Target, a DMP19 family protein from Bacteroidota: MRNDEIIIHYYKKAVIGLNENILDDKDLWHSYVINSPIHLQTVYNVVTFHHQVFNGGLHQYFFNSYGQFAYLTVDNLKQIKAFESSNVLEKAISQVNIEDFSIGEFRTKIFNRKLEKIADFDEGLCNFLELLDDEYDNLSEDLEQLLVDFIKNELNRT

Starting design, a 66-residue minibinder: MRRKYSPEVRRALAAALFGGDRGKSVEELEEILEKADDPEDKQIVRLFIRDKSEYEEKFGKYRERR

Computed backbone of the complex, before any changes:
Amino acid sequence: MRNDEIIIHYYKKAVIGLNENILDDKDLWHSYVINSPIHLQTVYNVVTFHHQVFNGGLHQYFFNSYGQFAYLTVDNLKQIKAFESSNVLEKAISQVNIEDFSIGEFRTKIFNRKLEKIADFDEGLCNFLELLDDEYDNLSEDLEQLLVDFIKNELNRT
Amino acid sequence: MRRKYSPEVRRALAAALFGGDRGKSVEELEEILEKADDPEDKQIVRLFIRDKSEYEEKFGKYRERR
Repeated sequence: MRNDEIIIHYYKKAVIGLNENILDDKDLWHSYVINSPIHLQTVYNVVTFHHQVFNGGLHQYFFNSYGQFAYLTVDNLKQIKAFESSNVLEKAISQVNIEDFSIGEFRTKIFNRKLEKIADFDEGLCNFLELLDDEYDNLSEDLEQLLVDFIKNELNRT
Repeated sequence: MRRKYSPEVRRALAAALFGGDRGKSVEELEEILEKADDPEDKQIVRLFIRDKSEYEEKFGKYRERR
């Protein structure tokens, strides 16, 4: 099976329980993601991060409610050994959460679109995030292969 | 009832997730949605369309290179 077919298969498994009621509730959505088996949690967060960045950049990723999982996604990326990608996301988080809200407060502000520098146009932050988008586009890291290798290793451990 | 999704639609959805370019435009995603038969694939594509449409509506005029 091709790597892209493996990823879409497990992505569909990861999101099968996400309905509108869960996605509209910050705490239900968070619980769903946190309680997912680690291989499905990782596929969900890594694929979502990659998709959002490639479709609208890091600014889109944080503007949409998926940015609430940014800290967890750093951990997921490190776990699959995607250290270049995790470093890009860490740099983005350091500027997006420059006020240093707790992870819980950060998630709440992202979900409710109350983090003003993301929810409204902020030229400085947007320009910084665009530099990171370019860095991400030029990484030599094979994120697709790293994610597939992690999935196979996790399935063999169970 | 048995439904099978086309290999072309499945590959298009996979490319939207991990494409080598800057991803799919809203118009391209709408084409995938029209061709998809699997209700789960349709739901995924609708979510992608919503995410991109909402972002472009608010910020499209400030983000010329996306």

The site is largely helical. Binder helix 1 lies against a mostly nonpolar patch that includes target Ile7, Ile8, Tyr11 and Val47. Binder helix 3 runs from target Lys12, past Gln52 and Tyr66, to the aromatic rings of target His59, Phe63 and Phe121.

All structures and binding outcomes here are computational predictions, not experimental measurements. Each variant is made from the best design so far and compared with it, and its mutations are carried forward only where stated.

The variant with L17I, F18N and D51T scores far below the starting design. Binder Leu17 and Phe18 cover the nonpolar patch, while binder Asp51 hydrogen-bonds to target Gln52 and Tyr66. The variant cannot be placed reliably, so its contacts are unknown. A polar asparagine in a greasy site is a plausible cost, though any of the mutations could contribute.

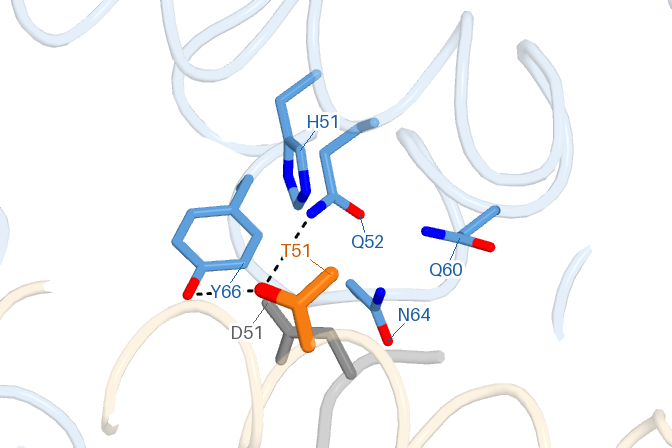
D51T near target Gln52, Asn64 and Tyr66, with the old side chain in gray, the new one in orange and target residues in blue. Each close-up shows one of several predicted models, with close polar atoms joined by dashes; the text follows the consensus of the predictions, so the two can differ.

Combining L13R, R63K and R66A is predicted to be very damaging. In the starting design, binder Leu13 rests on target Ile8, binder Arg63 forms a salt bridge with target Glu130, and binder Arg66 has no steady partner. No dependable binding mode emerges for the variant. Lysine keeps the charge at 63 but has less reach, and arginine at 13 may put charge against a nonpolar surface.

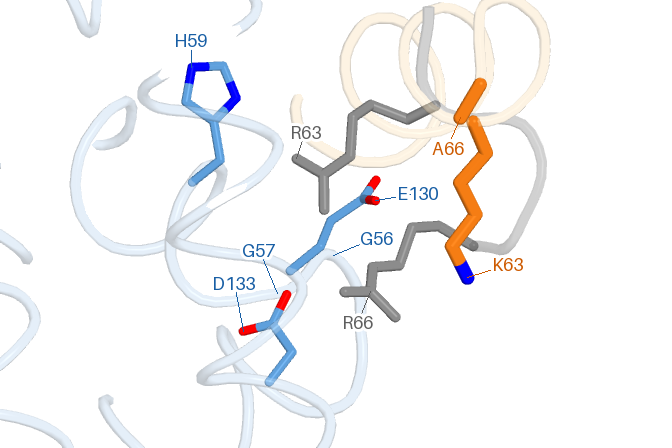
R63K and R66A near target His59, Glu130 and Asp133, with the variant laid onto the earlier design's pose.

With F18M, K58R and Y62R, predicted binding is about unchanged. Binder Met18 keeps most of the phenylalanine's contacts and adds a backbone hydrogen bond to target His50. The new arginines still lie against target Phe63 and Phe121, and binder Arg58 pairs with target Asp120. Elsewhere, a salt bridge to target Asp24 appears and the one to target Glu130 goes, so gains and losses may cancel.

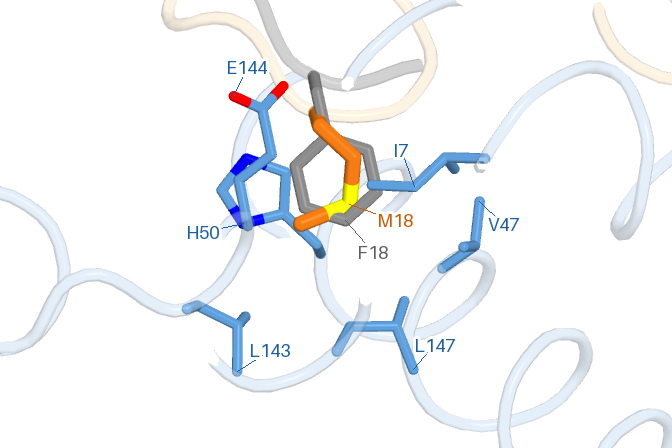
F18M among target Ile7, Val47, His50 and Leu143.

R63A together with R66W gives weaker predicted binding. Alanine at binder position 63 gives up the salt bridge to target Glu130. Binder Trp66 reaches target Phe121, but binder Phe59 loses its own contact with that ring. The tryptophan thus seems to replace an existing contact, leaving nothing to offset the lost charge pair.

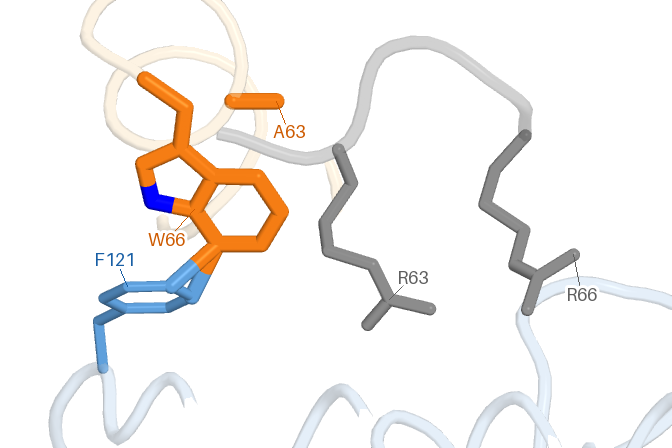
R66W and R63A with target Phe121, the old binder laid onto the new pose.

A16V and R22K are predicted to be tolerated, with no real gain. In the binder's loop, Lys22 keeps the salt bridge that arginine makes with target Asp137, suggesting that either positive side chain serves. Binder Val16 only grazes target His51, to which the alanine makes a backbone hydrogen bond.

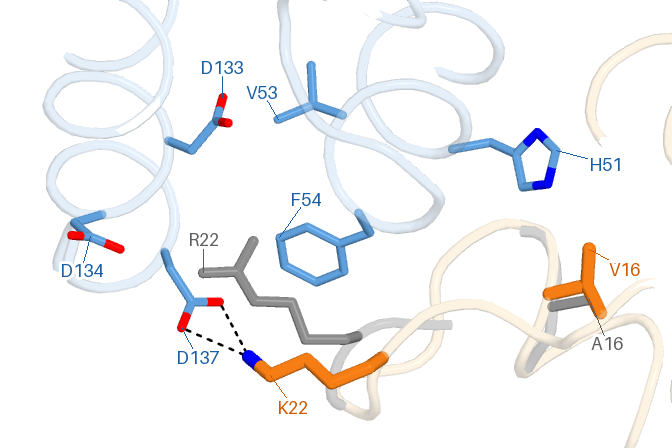
R22K and A16V near target His51, Phe54 and Asp137.

The pair F18L and F48D scores below the starting design. Both mutations remove a ring from the interface: binder Phe18 sits by target Ile7 and Val47, and binder Phe48 leans on target His51. The variant's placement is uncertain, but leucine may fill its space less well, and aspartate would be costly to shield from water.

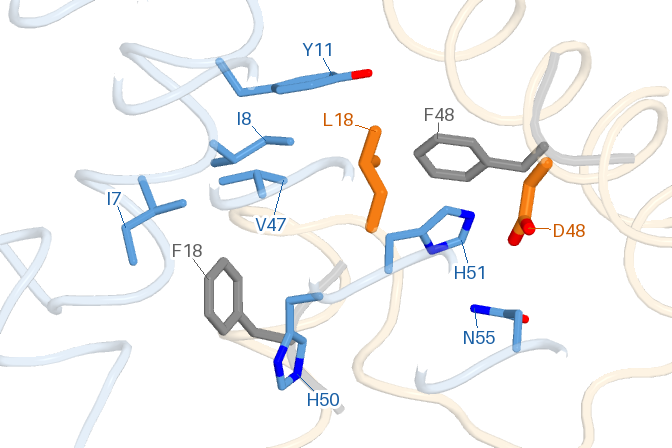
F18L and F48D near target Ile7, Val47 and His51, with the variant laid onto the earlier design's pose.

With E54K and F59I, predicted binding is weaker. Binder Glu54 pairs with target Arg113, and binder Phe59 nestles among target His59, Phe63, Asp120 and Phe121. The model does not settle on a position for the variant. Lysine could repel the target arginine, and isoleucine lacks the flat face that suits an aromatic cluster, but these effects cannot be separated.

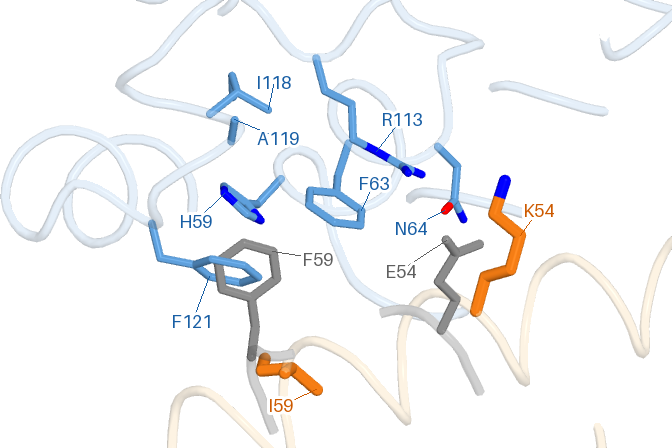
F59I and E54K near target His59, Phe63, Arg113 and Phe121.

The combination F18M, G23T and D41W is predicted to be damaging. Binder Trp41 lies against target Lys12 but cannot form the aspartate's salt bridge, and binder Thr23 loses the glycine's light contact with target Phe54 and Asn55. Binder Met18 here reaches only target Ile7, Val47 and His50. Since methionine appears in an earlier tolerated variant, the other mutations are the likelier causes.

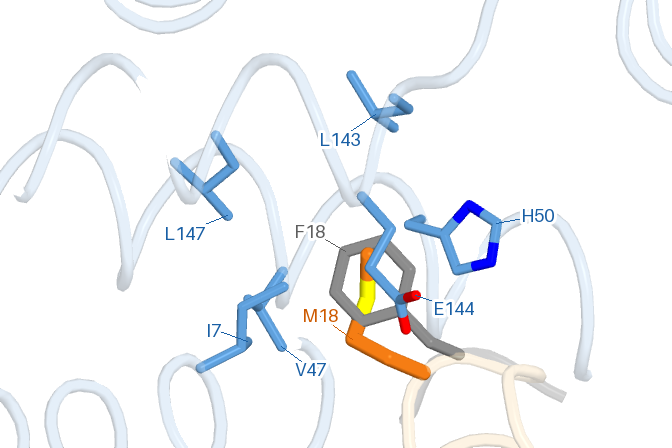
F18M with target Ile7, Val47, His50 and Leu147.

F18M with E54Q scores above the starting design and becomes the best design so far, so both mutations are carried forward. Binder Met18 retains the phenylalanine's contacts except for target Leu147. Binder Gln54 trades the salt bridge to target Arg113 for a hydrogen bond to target Asn64. Flexible methionine may fit the patch comfortably, but the contacts do not clearly explain the gain.

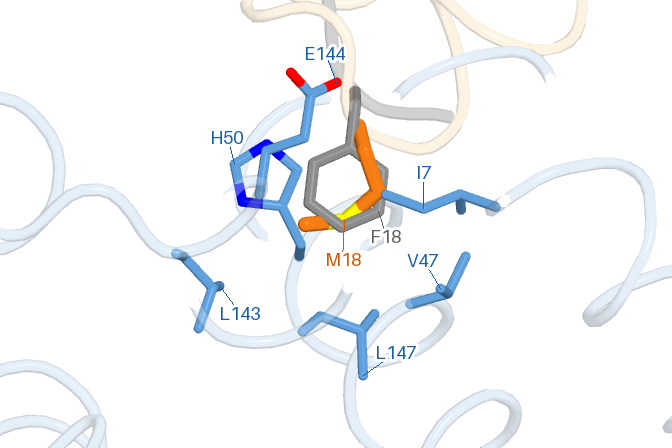
F18M beside target Ile7, Val47, Leu143 and Glu144.

Adding R10F and G23P makes predicted binding stronger, and both are kept. On binder helix 1, Arg10 sits near the like charge of target Lys12. Phenylalanine removes that charge and lies along target Asp4, Glu5 and Ile8. Binder Pro23 exchanges the glycine's backbone hydrogen bond to target Phe54 for packing against Phe54 and Asn55, and may stiffen the loop. Together these apparently outweigh losses that include the salt bridge to target Asp137.

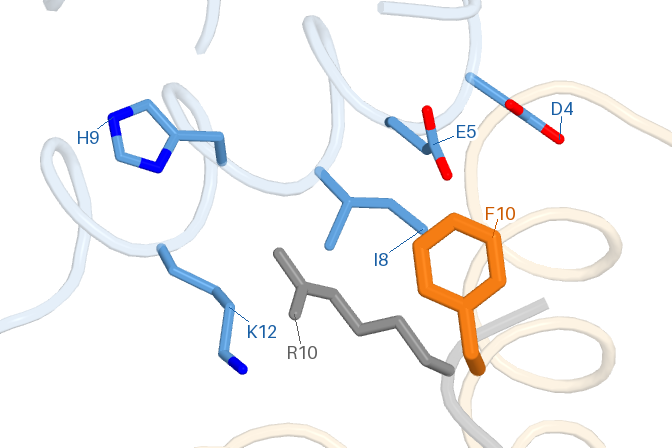
R10F beside target Asp4, Glu5, Ile8 and Lys12.

A16I, L29A and K58R are together predicted to be advantageous, and all join the best design so far. The mutated residues' own contacts do not explain why. Binder Ile16 only brushes target His51 and Asn55, without the alanine's backbone hydrogen bond, and position 29 in helix 2 has no steady contact. Binder Arg58 stays on target Phe63 but loses the lysine's bonds to target Ala119 and Asp120. The benefit may be indirect, as binder Leu17 now reaches target His51 and binder Arg22 hydrogen-bonds to target Asn55.

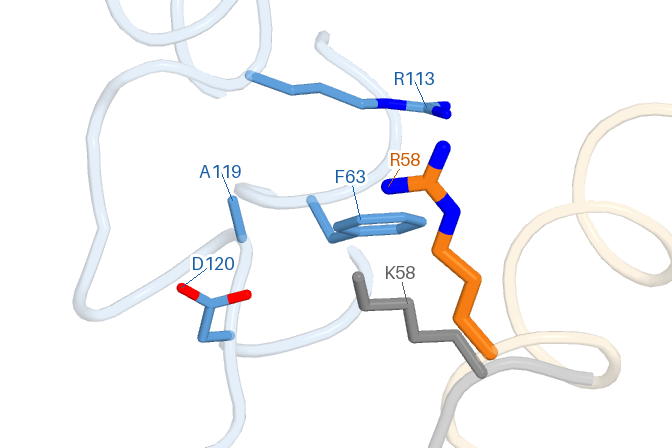
K58R near target Phe63, Ala119 and Asp120.

The reversions F10R and I16A score far below the best design so far. Binder Arg10 gives up the ring's contact with target Glu5 and Ile8 and comes near the positive target Arg2. Binder position 16 touches target His51 only lightly either way, but binder Leu17 loses that histidine. Lost packing and charge repulsion are plausible causes, though neither reversion is tested alone.

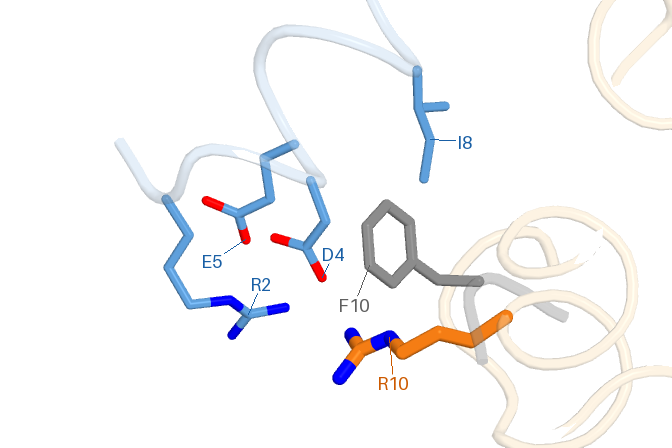
F10R near target Arg2, Glu5 and Ile8.

With F10L and L47A, predicted binding is much weaker. Binder Leu10 still meets target Glu5 but no longer Ile8, and binder Ala47 in helix 3 loses the leucine's contact with target Val15. New polar bonds to target Lys12 do not make up the difference. Both replacements are nonpolar, so size and shape probably matter at one or both positions.

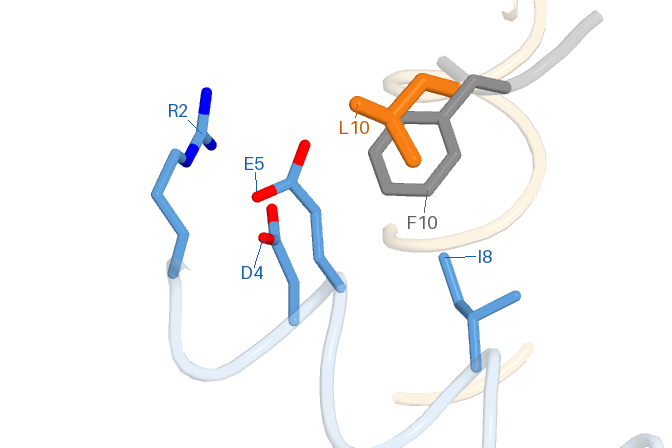
F10L near target Asp4, Glu5 and Ile8.

Y55V plus R66F is predicted to be highly damaging. Binder Tyr55 hydrogen-bonds to target His59 and fits against His59, Gln60 and Phe63, whereas valine reaches only Gln60. In the best design so far, binder Arg66 bonds to target Asp133 and the backbone of target Val53, while phenylalanine finds no lasting partner. Each mutation removes both packing and polar bonding, so either could drive the loss.

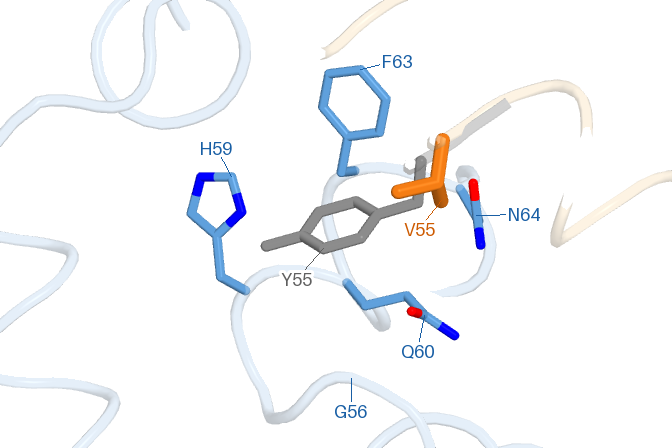
Y55V among target His59, Gln60 and Phe63.

The variant carrying R3E and E40D scores below the best design so far. Binder position 3 has no steady contact with either charge. Binder Glu40 spans target Lys12 and Ile16, but the shorter aspartate keeps only Ile16, and nearby binder Gln43 lets go of target Val15. This hints that length matters at 40, although an effect of the charge reversal is not excluded.

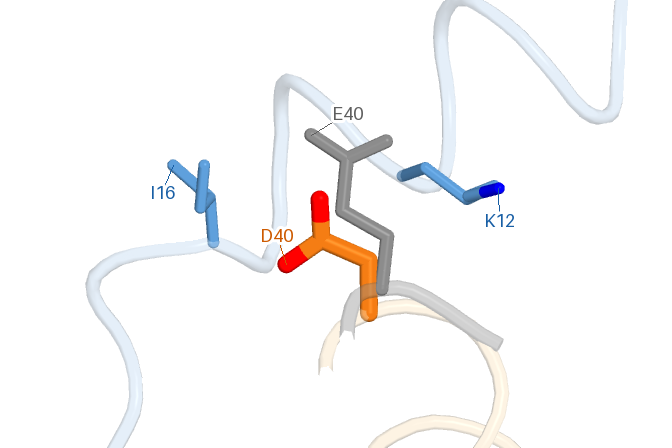
E40D beside target Lys12 and Ile16.

S53K and E64G leave predicted binding about the same. Neither binder position, 53 in helix 3 or 64 in the loop after it, engages the target steadily before or after mutation, which probably explains the tolerance.

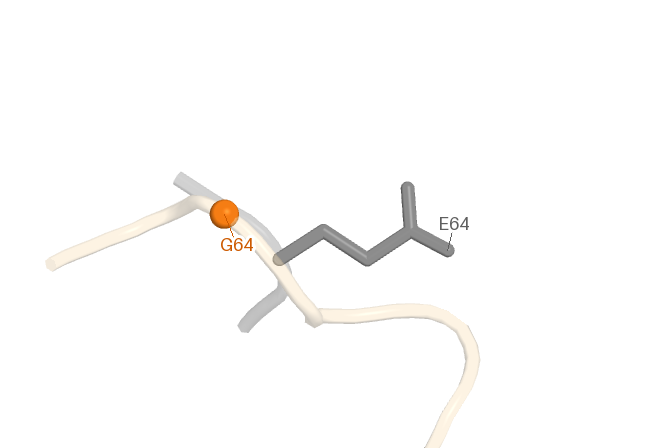
E64G, with no target residue close enough to be drawn.

K24F with K35L scores about level with the best design so far. Neither binder lysine has a steady target contact. Binder Phe24 merely skims target Asn55, and binder Leu35 in helix 2 finds no partner, so the added nonpolar surface seems to go mostly unused.

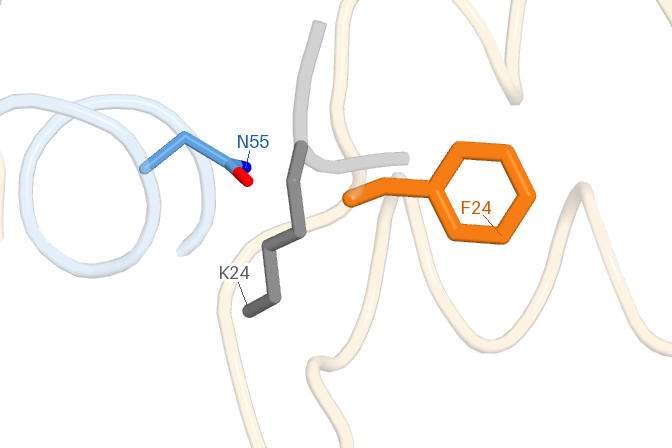
K24F near target Asn55, with the old binder laid onto the new pose.

The best design overall carries R10F, A16I, F18M, G23P, L29A, E54Q and K58R. It scores far above the starting design, and its interface is modeled with confidence.

Final sequence: MRRKYSPEVFRALAAILMGGDRPKSVEEAEEILEKADDPEDKQIVRLFIRDKSQYEERFGKYRERR

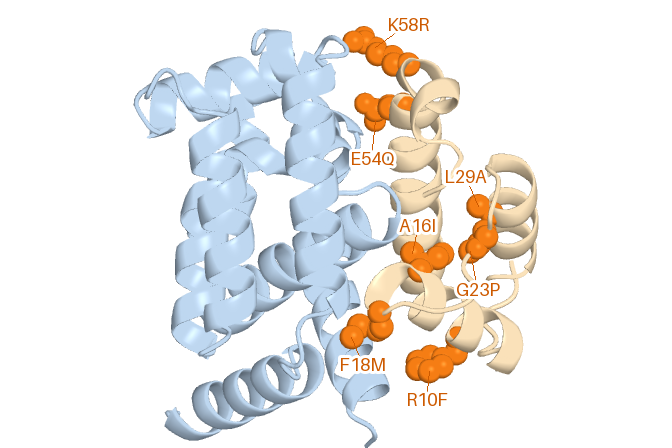
The final complex, with the target in pale blue, the binder in pale orange and side chains that differ from the start as orange spheres.

Against this target, the predictions favor large nonpolar side chains on binder helix 1: Phe10, Leu17 and Met18, covering the patch around target Ile7, Ile8, Tyr11 and Val47. Binder Ile16, Pro23, Gln54 and Arg58 belong to favorable combinations, though their individual contributions are unknown.

On binder helix 3, the predictions favor acidic Glu40 and Asp41 by target Lys12, a leucine at 47 against target Val15, and a hydrogen-bonding aspartate at 51 facing target Gln52 and Tyr66. Farther along, they favor aromatic binder Tyr55 and Phe59 in the cluster of target His59, Phe63 and Phe121, with binder Arg63 and Arg66 opposite target Glu130 and Asp133.

Because mutations are always tested in groups, the cautions are inferences. The predictions argue against a positive charge at binder position 10, small polar residues at 18 or 48, shorter side chains at 10, 40, 47, 55 or 59, and removal of the salt bridges at 41, 63 and 66.